Client: The target is translation initiation factor IF-3 from an unclassified Parcubacteria group organism: MNTNDEIRLIDEAGKQLGIVPLAEAKKIAQDHNLDLVLITAKVKPPIYKLGDLEKFRYAQEKKYKKQKLRERQRVAKIIRLGFNEGIHDLQIKAKKAQEFLESGYSITIEMRLRGREKAHEDIAQQKITDFLTAILTPYTLIQPLTKTPSGFTMSLKK

The starting design is an 84-residue minibinder: SEKIRKLVLEKLEKHKKELIKKGFTFLQVFVQKDGSDMQIFPSDKPNGKLSPFLLKYSVFDDPDNYLEYRFQIIDGEIILIEEN

Predicted complex (target, then binder):
Amino acid sequence: MNTNDEIRLIDEAGKQLGIVPLAEAKKIAQDHNLDLVLITAKVKPPIYKLGDLEKFRYAQEKKYKKQKLRERQRVAKIIRLGFNEGIHDLQIKAKKAQEFLESGYSITIEMRLRGREKAHEDIAQQKITDFLTAILTPYTLIQPLTKTPSGFTMSLKK
Amino acid sequence: SEKIRKLVLEKLEKHKKELIKKGFTFLQVFVQKDGSDMQIFPSDKPNGKLSPFLLKYSVFDDPDNYLEYRFQIIDGEIILIEEN
């Protein structure tokens, strides 16, 4: 990589320092006794952050090992939501989802709409939203909210 | 694609003030490959609890026909962190 090539620089606290030549970014890192860490090269210009390289490598290794463990647990646990379910039932199912997520499983949420319920997709979407809000632990989506012939589906992971 | 990424950024810019006002700085975004619909799941910190911010405008018809982006809002700028 040419030292005149521009990069986007982020400071240790996450503040954007702007687009600078790589040589300038290295000098800034030296002046602050920090490392210059590549965050992503998938965009132009590439993004670098000031920080501790060993801490970053350790975090990336931990993330990779965790991802591989979840791949071994690729069987998703299915949680089915009913169109007429009340908030109490949704909270019970959200707690179950939390237990599965904490155990390293992925979750597939299914809602089946029948008959006249298909005319009330806004109500169904709100119920799915209420369920997601009731999950009190962090999660990431695997599959966004998707319409199927019989209703809706969505997938989560820790 | 670059075309879809630009459309995503344009739409995120329209919501940026509201996202910042609510304290959201991390975004997981899904978008249909034709750019027609997107779902935005913001949080206030890395690995924070996600909010289904823009869910009711976007329901995807094809479970395999979307792109995934991750953004961070830094000093009022939306920065792409990851694209899948």
């Amino acid at each position: 990589m040419n030292t005149n090539d521009e990069i986007r620089l982020i400071d240790e606290a996450g503040k954007q320092l702007g687009i600078v030549p790589l040589a300038e970014a290295k000098k800034i890192a030296q002046d602050h006794n920090l490392d210059l860490v590549l965050i992503t090269a998938k965009v132009k210009p590439p993004i670098y952050k000031l920080g501790d390289l060993e801490k970053f490598r350790y975090a990336q290794e931990k993330k990779y090992k965790k991802q591989k463990l979840r791949e071994r647990q690729r069987v998703a646990k299915i949680i089915r939501l009913g169109f007429n379910e009340g908030i109490h039932d949704l909270q019970i199912k959200a707690k179950k989802a939390q237990e599965f997520l904490e155990s390293g499983y992925s979750i597939t949420i299914e809602m089946r709409l029948r008959g006249r319920e298909k005319a009330h997709e806004d109500i169904a979407q709100q119920k799915i939203t209420d369920f997601l809000t009731a999950i009190l632990t962090p999660y990431t989506l695997i599959q966004p909210l998707t319409k199927t012939p019989s209703g809706f589906t969505m997938s989560l992971k820790k | 694609s670059e075309k879809i990424r630009k459309l995503v950024l344009e739409k995120l810019e329209k919501h940026k003030k509201e996202l910042i006002k609510k304290g959201f700085t991390f975004l997981q975004v899904f978008v249909q490959k034709d750019g027609s619909d997107m779902q935005i799941f913001p949080s206030d910190k890395p690995n924070g609890k996600l909010s289904p911010f823009l869910l009711k405008y976007s329901v995807f018809d094809d479970p395999d026909n979307y792109l995934e982006y991750r953004f961070q809002i830094i000093d009022g700028e939306i920065i792409l962190i990851e694209e899948n």

How does it sit?

Consultant: Binder strand residues Gln28, Phe30, Gln39, Phe41 and Tyr66 cover the target's Leu141–Leu145 stretch. A long binder loop runs from target Thr133 and Tyr139 to Lys147, pairing backbones with Leu145 and Lys147. Every structure and binding effect we discuss is computed, not measured.

Client: The first trial makes Q28N and F60E. Binder Gln28 packs against target Leu141 and hydrogen-bonds to its backbone, while Phe60 rests on target Pro144 and Thr146. Would the binder be predicted to hold more firmly?

Consultant: No, less firmly, so the start remains our working design. No reliable pose emerges. A charge beside nonpolar Pro144 may be unwelcome, but the substitutions aren't separated.

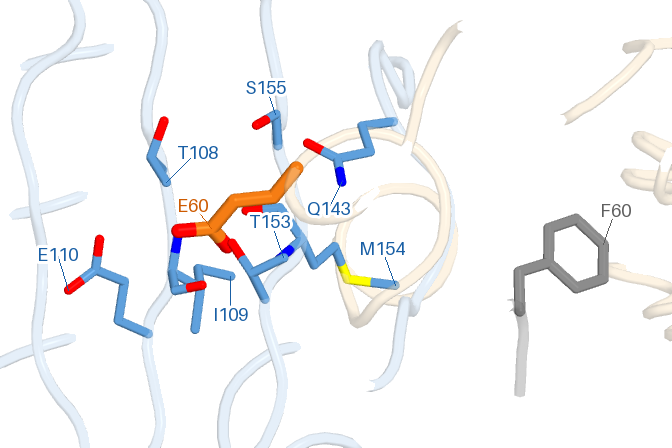
F60E laid onto the starting pose near target Gln143 and Met154, with the old side chain gray, the new one orange and target residues blue. Dashes in these pictures mark polar contacts in a single prediction; only those that persist from model to model count as bonds in the text.

Client: Next come L55M, Y66K and E83D. Binder Tyr66 covers target Pro144 and bonds to Ile142's backbone; Leu55 and Glu83 only graze the target. Is predicted binding preserved, improved or reduced?

Consultant: Reduced, and we keep the start. The placement is again uncertain. Lysine may be a poor cover for proline's hydrocarbon ring.

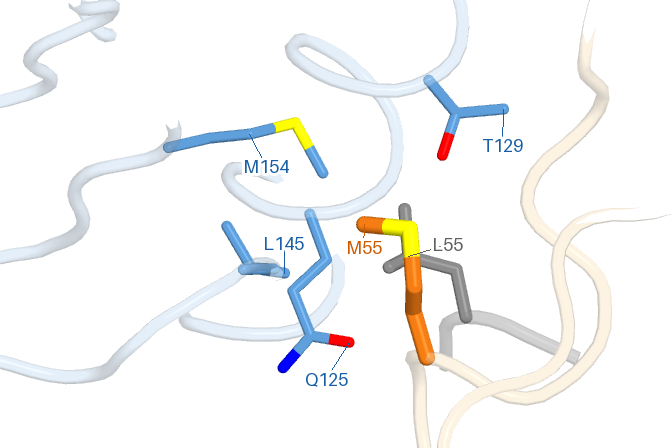
L55M with target Gln125, Thr129, Leu145 and Met154.

Client: Take D37G and F60I. Binder Asp37 has no stable contact, and Phe60 lies on target Pro144 and Thr146. What's the predicted effect?

Consultant: Positive, so both enter the working design. Ile60 keeps Pro144 and the backbone bond with target Lys147, though it loses Thr146 and the Leu145 bond. Gly37 makes no lasting contact. A smaller hydrophobe seems sufficient at 60, but the contacts don't explain the gain.

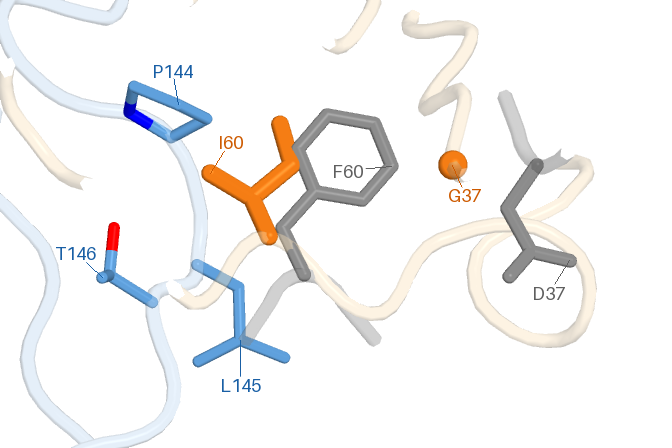
F60I and D37G with target Pro144, Leu145 and Thr146.

Client: Now F26Y, Y57D and D61T. Of the old residues, only binder Asp61 reaches the target, brushing Thr146 and Lys147. Would the modelled hold be firmer?

Consultant: Yes, firmer, and all are carried forward. Binder Asp57's backbone bonds to target Gln125, Leu50's to Tyr139, and Ile60 regains its Leu145 bond. The loop may be seating better, though no single substitution can be credited.

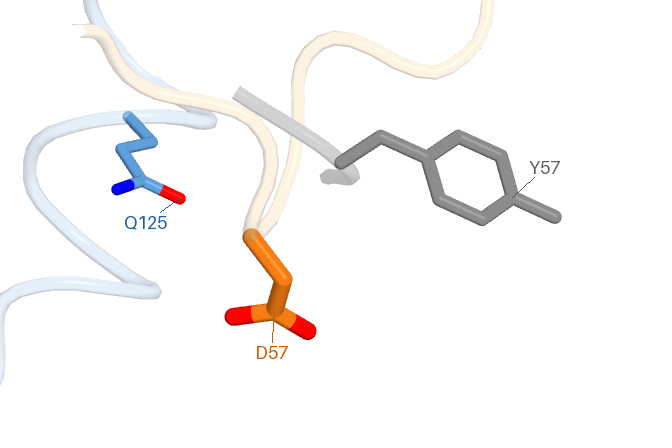
Y57D with target Gln125.

Client: What about F30R, L50I, T61A and E68I? Binder Phe30 packs against target Leu141 and Pro144, and Leu50 against Tyr139; Thr61 and Glu68 scarcely touch. Is computed binding preserved, improved or reduced?

Consultant: Greatly reduced, so none stays. There is no dependable pose. My suspect is arginine, which puts a charge where a ring covered nonpolar surface.

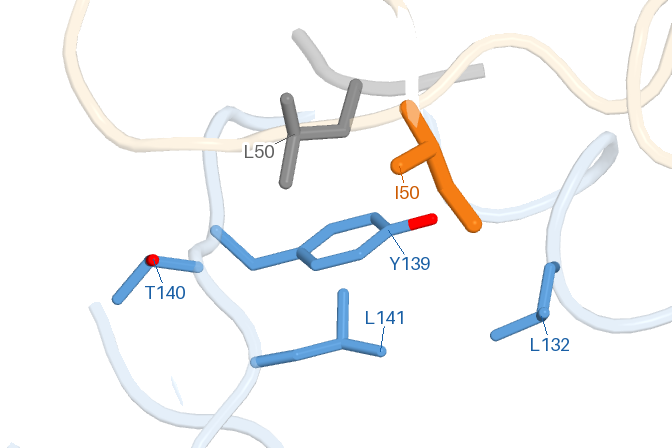
L50I with target Leu132, Tyr139, Thr140 and Leu141.

Client: S43A and Q72E replace binder residues with no steady target contact. What's the expected effect?

Consultant: Positive, and both are kept. Neither new residue engages the target. Binder Val59 gains packing on target Lys147 while Arg70 loses a bond to Thr140, which leaves the improvement unexplained.

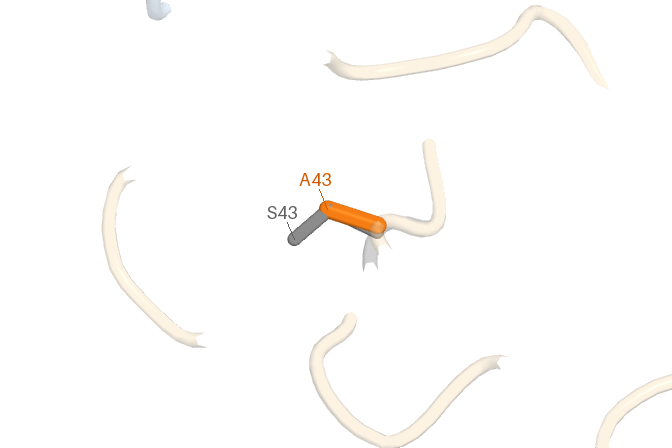
S43A, with no target residue near enough to draw.

Client: Then F30K, N47Y and V59E. Binder Phe30 covers target Leu141 and Pro144, Asn47 skims Pro138, and Val59 leans on Lys147. Would the predicted grip tighten?

Consultant: No, it is far weaker, and the working design stands. No trustworthy pose appears. Charges replace nonpolar contacts at both 30 and 59, and either could be responsible.

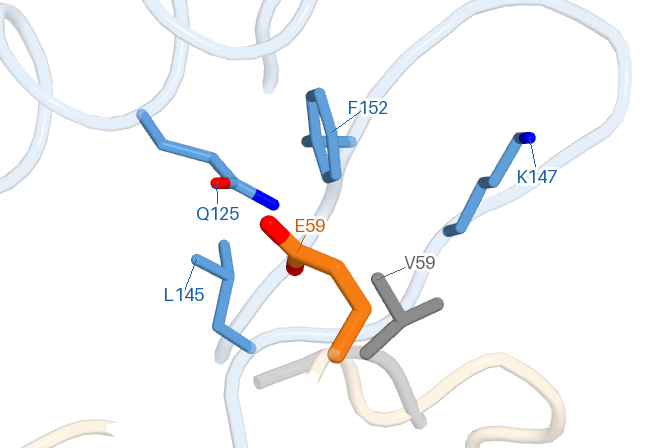
V59E with target Gln125, Leu145, Lys147 and Phe152.

Client: Consider N47S, S51Y and D64E. Binder Asn47 grazes target Pro138, and the others have no lasting contact. Is modelled binding preserved, improved or reduced?

Consultant: Improved, so all are adopted. Ser47 still grazes Pro138, and Tyr51 just reaches target Tyr139. Binder Lys49 gains a bond to target Leu132's backbone and packing on Thr133, and Arg70 recovers Thr140. The benefit may therefore be indirect.

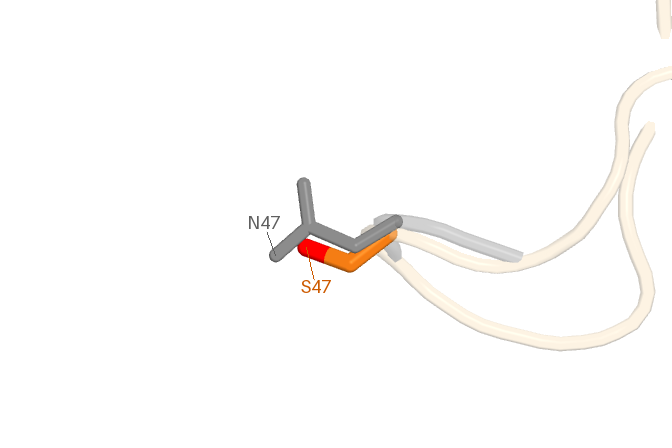
N47S, with no target residue within drawing range.

Client: K11E, Q32E and S47N follow. Binder Lys11 and Gln32 have no steady contact, and Ser47 brushes target Pro138. What's the computed effect?

Consultant: Negative, so we drop them. Contacts at these positions are unchanged and offer no explanation.

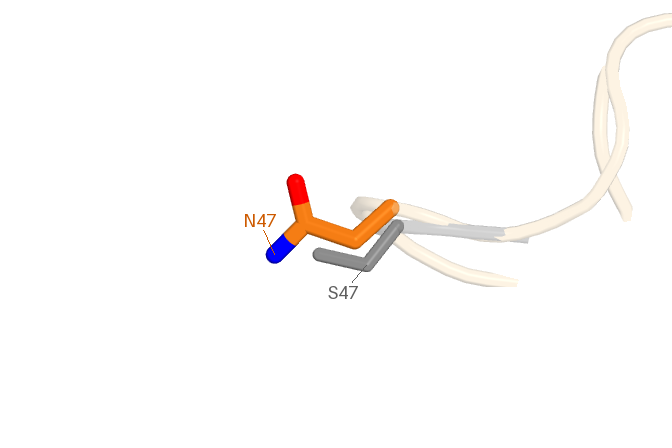
S47N, with no target residue close enough to show.

Client: Now K21E, Q28N, L54K and Y66I. Binder Gln28 bonds to target Thr140 and Leu141, and Tyr66 bonds to Ile142 and covers Pro144. Lys21 and Leu54 make no stable contact. Would the expected hold be firmer?

Consultant: Yes, and this becomes the working design. The pose shifts: Asn28 merely brushes Leu141, Ile66 keeps Pro144, and binder Pro63 gains target Gln143. The old hydrogen bonds at 28 and 66 look dispensable. Q28N is tolerated here, which strengthens the suspicion of F60E in the first trial.

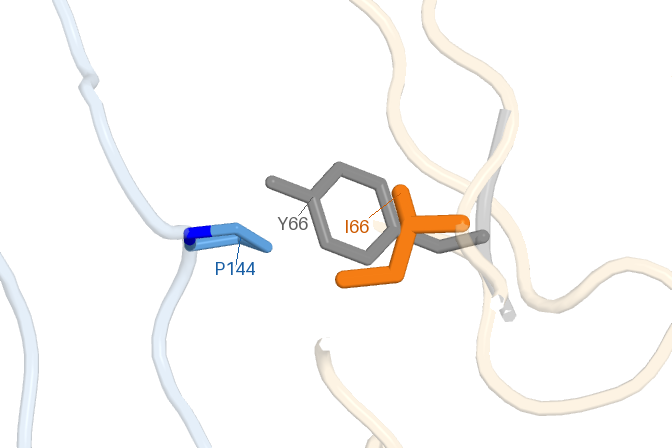
Y66I with target Pro144.

Client: And N28F with E68V? Binder Asn28 skims target Leu141, while Glu68 now bonds to target Tyr64 and forms a salt bridge with target Lys68. Is predicted binding preserved, improved or reduced?

Consultant: Sharply reduced, so neither is kept. Both new residues lack steady contact, and binder Lys49 loses target Leu132 and Thr133. Valine cannot replace the acid's polar interactions, which probably contributes, though the bulkier Phe28 may too.

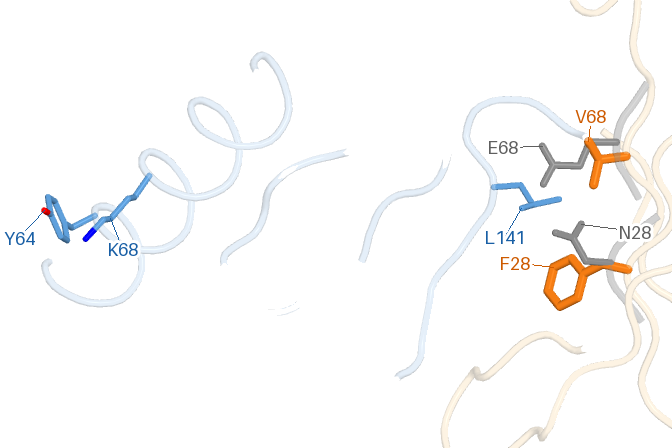
E68V and N28F with target Tyr64, Lys68 and Leu141.

Client: Next are F41A, T61S and I66L. Binder Phe41 packs against target Leu141 and Met154, Thr61 grazes Thr146 and Lys147, and Ile66 covers Pro144. What's the modelled effect?

Consultant: Strongly negative, and we discard them. The pose shifts, and Ala41 hardly reaches Leu141 and loses Met154. Ser61 and Leu66 keep their contacts, so the gap left by the ring is the likeliest cause.

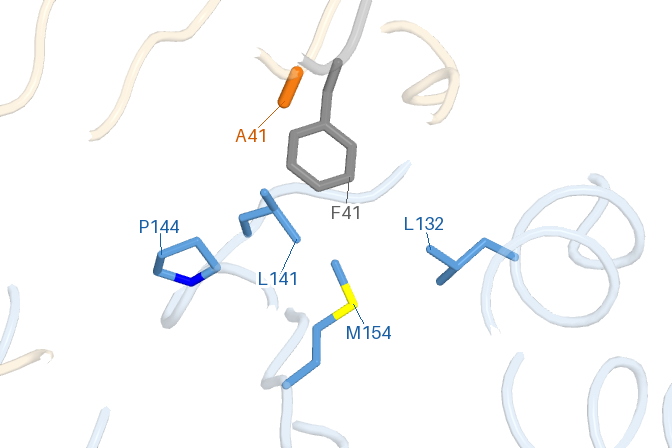
F41A with target Leu132, Leu141, Pro144 and Met154.

Client: Take K49R, L50A and I66L. Binder Lys49 bonds to the backbone of target Leu132, Thr133 and Ile135, packing on the latter two. Leu50 rests on target Tyr139, and Ile66 on Pro144. Would the computed hold be firmer?

Consultant: No, less firm, so the working design stays. Arg49 keeps the bonds but packs on target Pro138 instead, Ala50 and Leu66 keep their partners, and the pose moves. Lysine and leucine may fit more snugly at 49 and 50, but the cause isn't isolated.

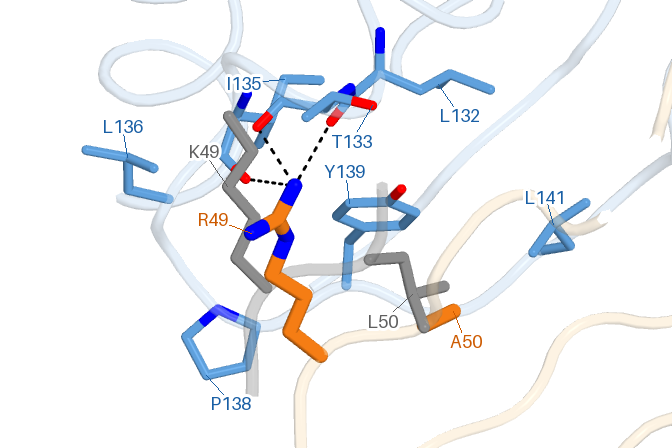
K49R and L50A with target Leu132, Thr133, Ile135, Pro138 and Tyr139.

Client: What of F30Y, E64D and N84V? Binder Phe30 covers target Leu141 and Pro144, Glu64 now forms a salt bridge with target Arg72, and Asn84 lies against target Tyr64. Is expected binding preserved, improved or reduced?

Consultant: Much reduced, so none is retained. Tyr30 keeps its partners, but Asp64 and Val84 lose theirs, and binder Ile66 leaves Pro144. Aspartate may be too short to reach Arg72, and tyrosine's hydroxyl could also interfere.

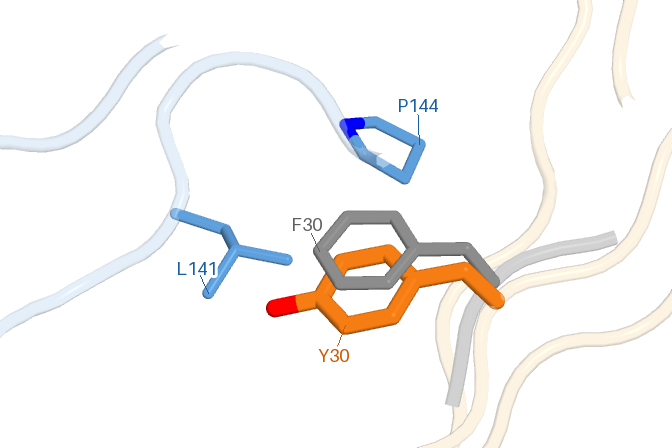
F30Y with target Leu141 and Pro144.

Client: Then R5Q, Q39K and F41D. Binder Arg5 has no steady contact, Gln39 packs on target Leu145 and bonds to its backbone, and Phe41 covers Leu141 and Met154. What's the predicted effect?

Consultant: Strongly negative, with no reliable pose, so these are dropped. As with alanine, losing the ring at 41 probably hurts, and burying an acid there would add a cost. Lys39 may share the blame.

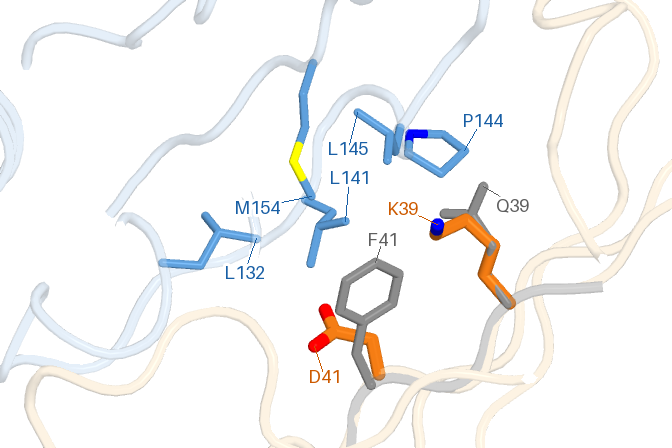
Q39K and F41D with target Leu132, Leu141, Pro144, Leu145 and Met154.

Client: Which design is best overall?

Consultant: The one completed by K21E, Q28N, L54K and Y66I. It has a confident modelled interface and is predicted to bind far better than the start: SEKIRKLVLEKLEKHKKELIEKGFTYLNVFVQKDGSGMQIFPADKPSGKLYPFKLKDSVITDPENILEYRFEIIDGEIILIEEN

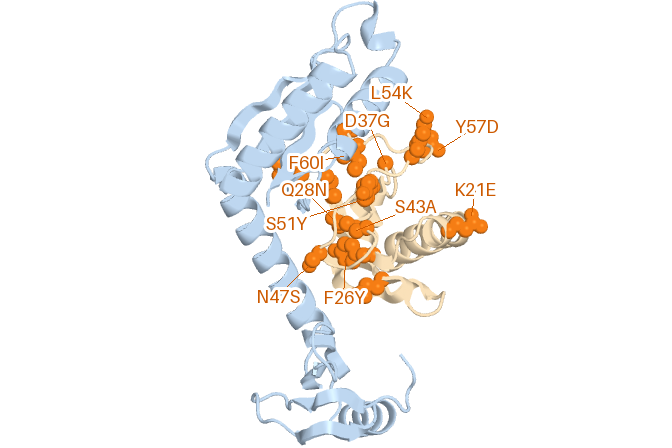
The final complex, with target pale blue, binder pale orange and side chains that differ from the start as orange spheres.

Client: So what does this target want?

Consultant: The predictions favor nonpolar cover for target Leu141, Pro144 and Met154: phenylalanine at binder 30 and 41, and isoleucine at 60 and 66. Around that, they favor binder Gln39, Lys49, Leu50 and Ile60 bonding to target Leu145, Leu132–Ile135, Tyr139 and Lys147, respectively, with Val59 packing on Lys147. Glutamates at binder 64 and 68 suit target Arg72 and Lys68.

They disfavor charges at binder 30, 41, 59, 60 and 66, shrinking Phe41, and shortening or removing those glutamates. Because substitutions always come in groups, each preference remains an inference.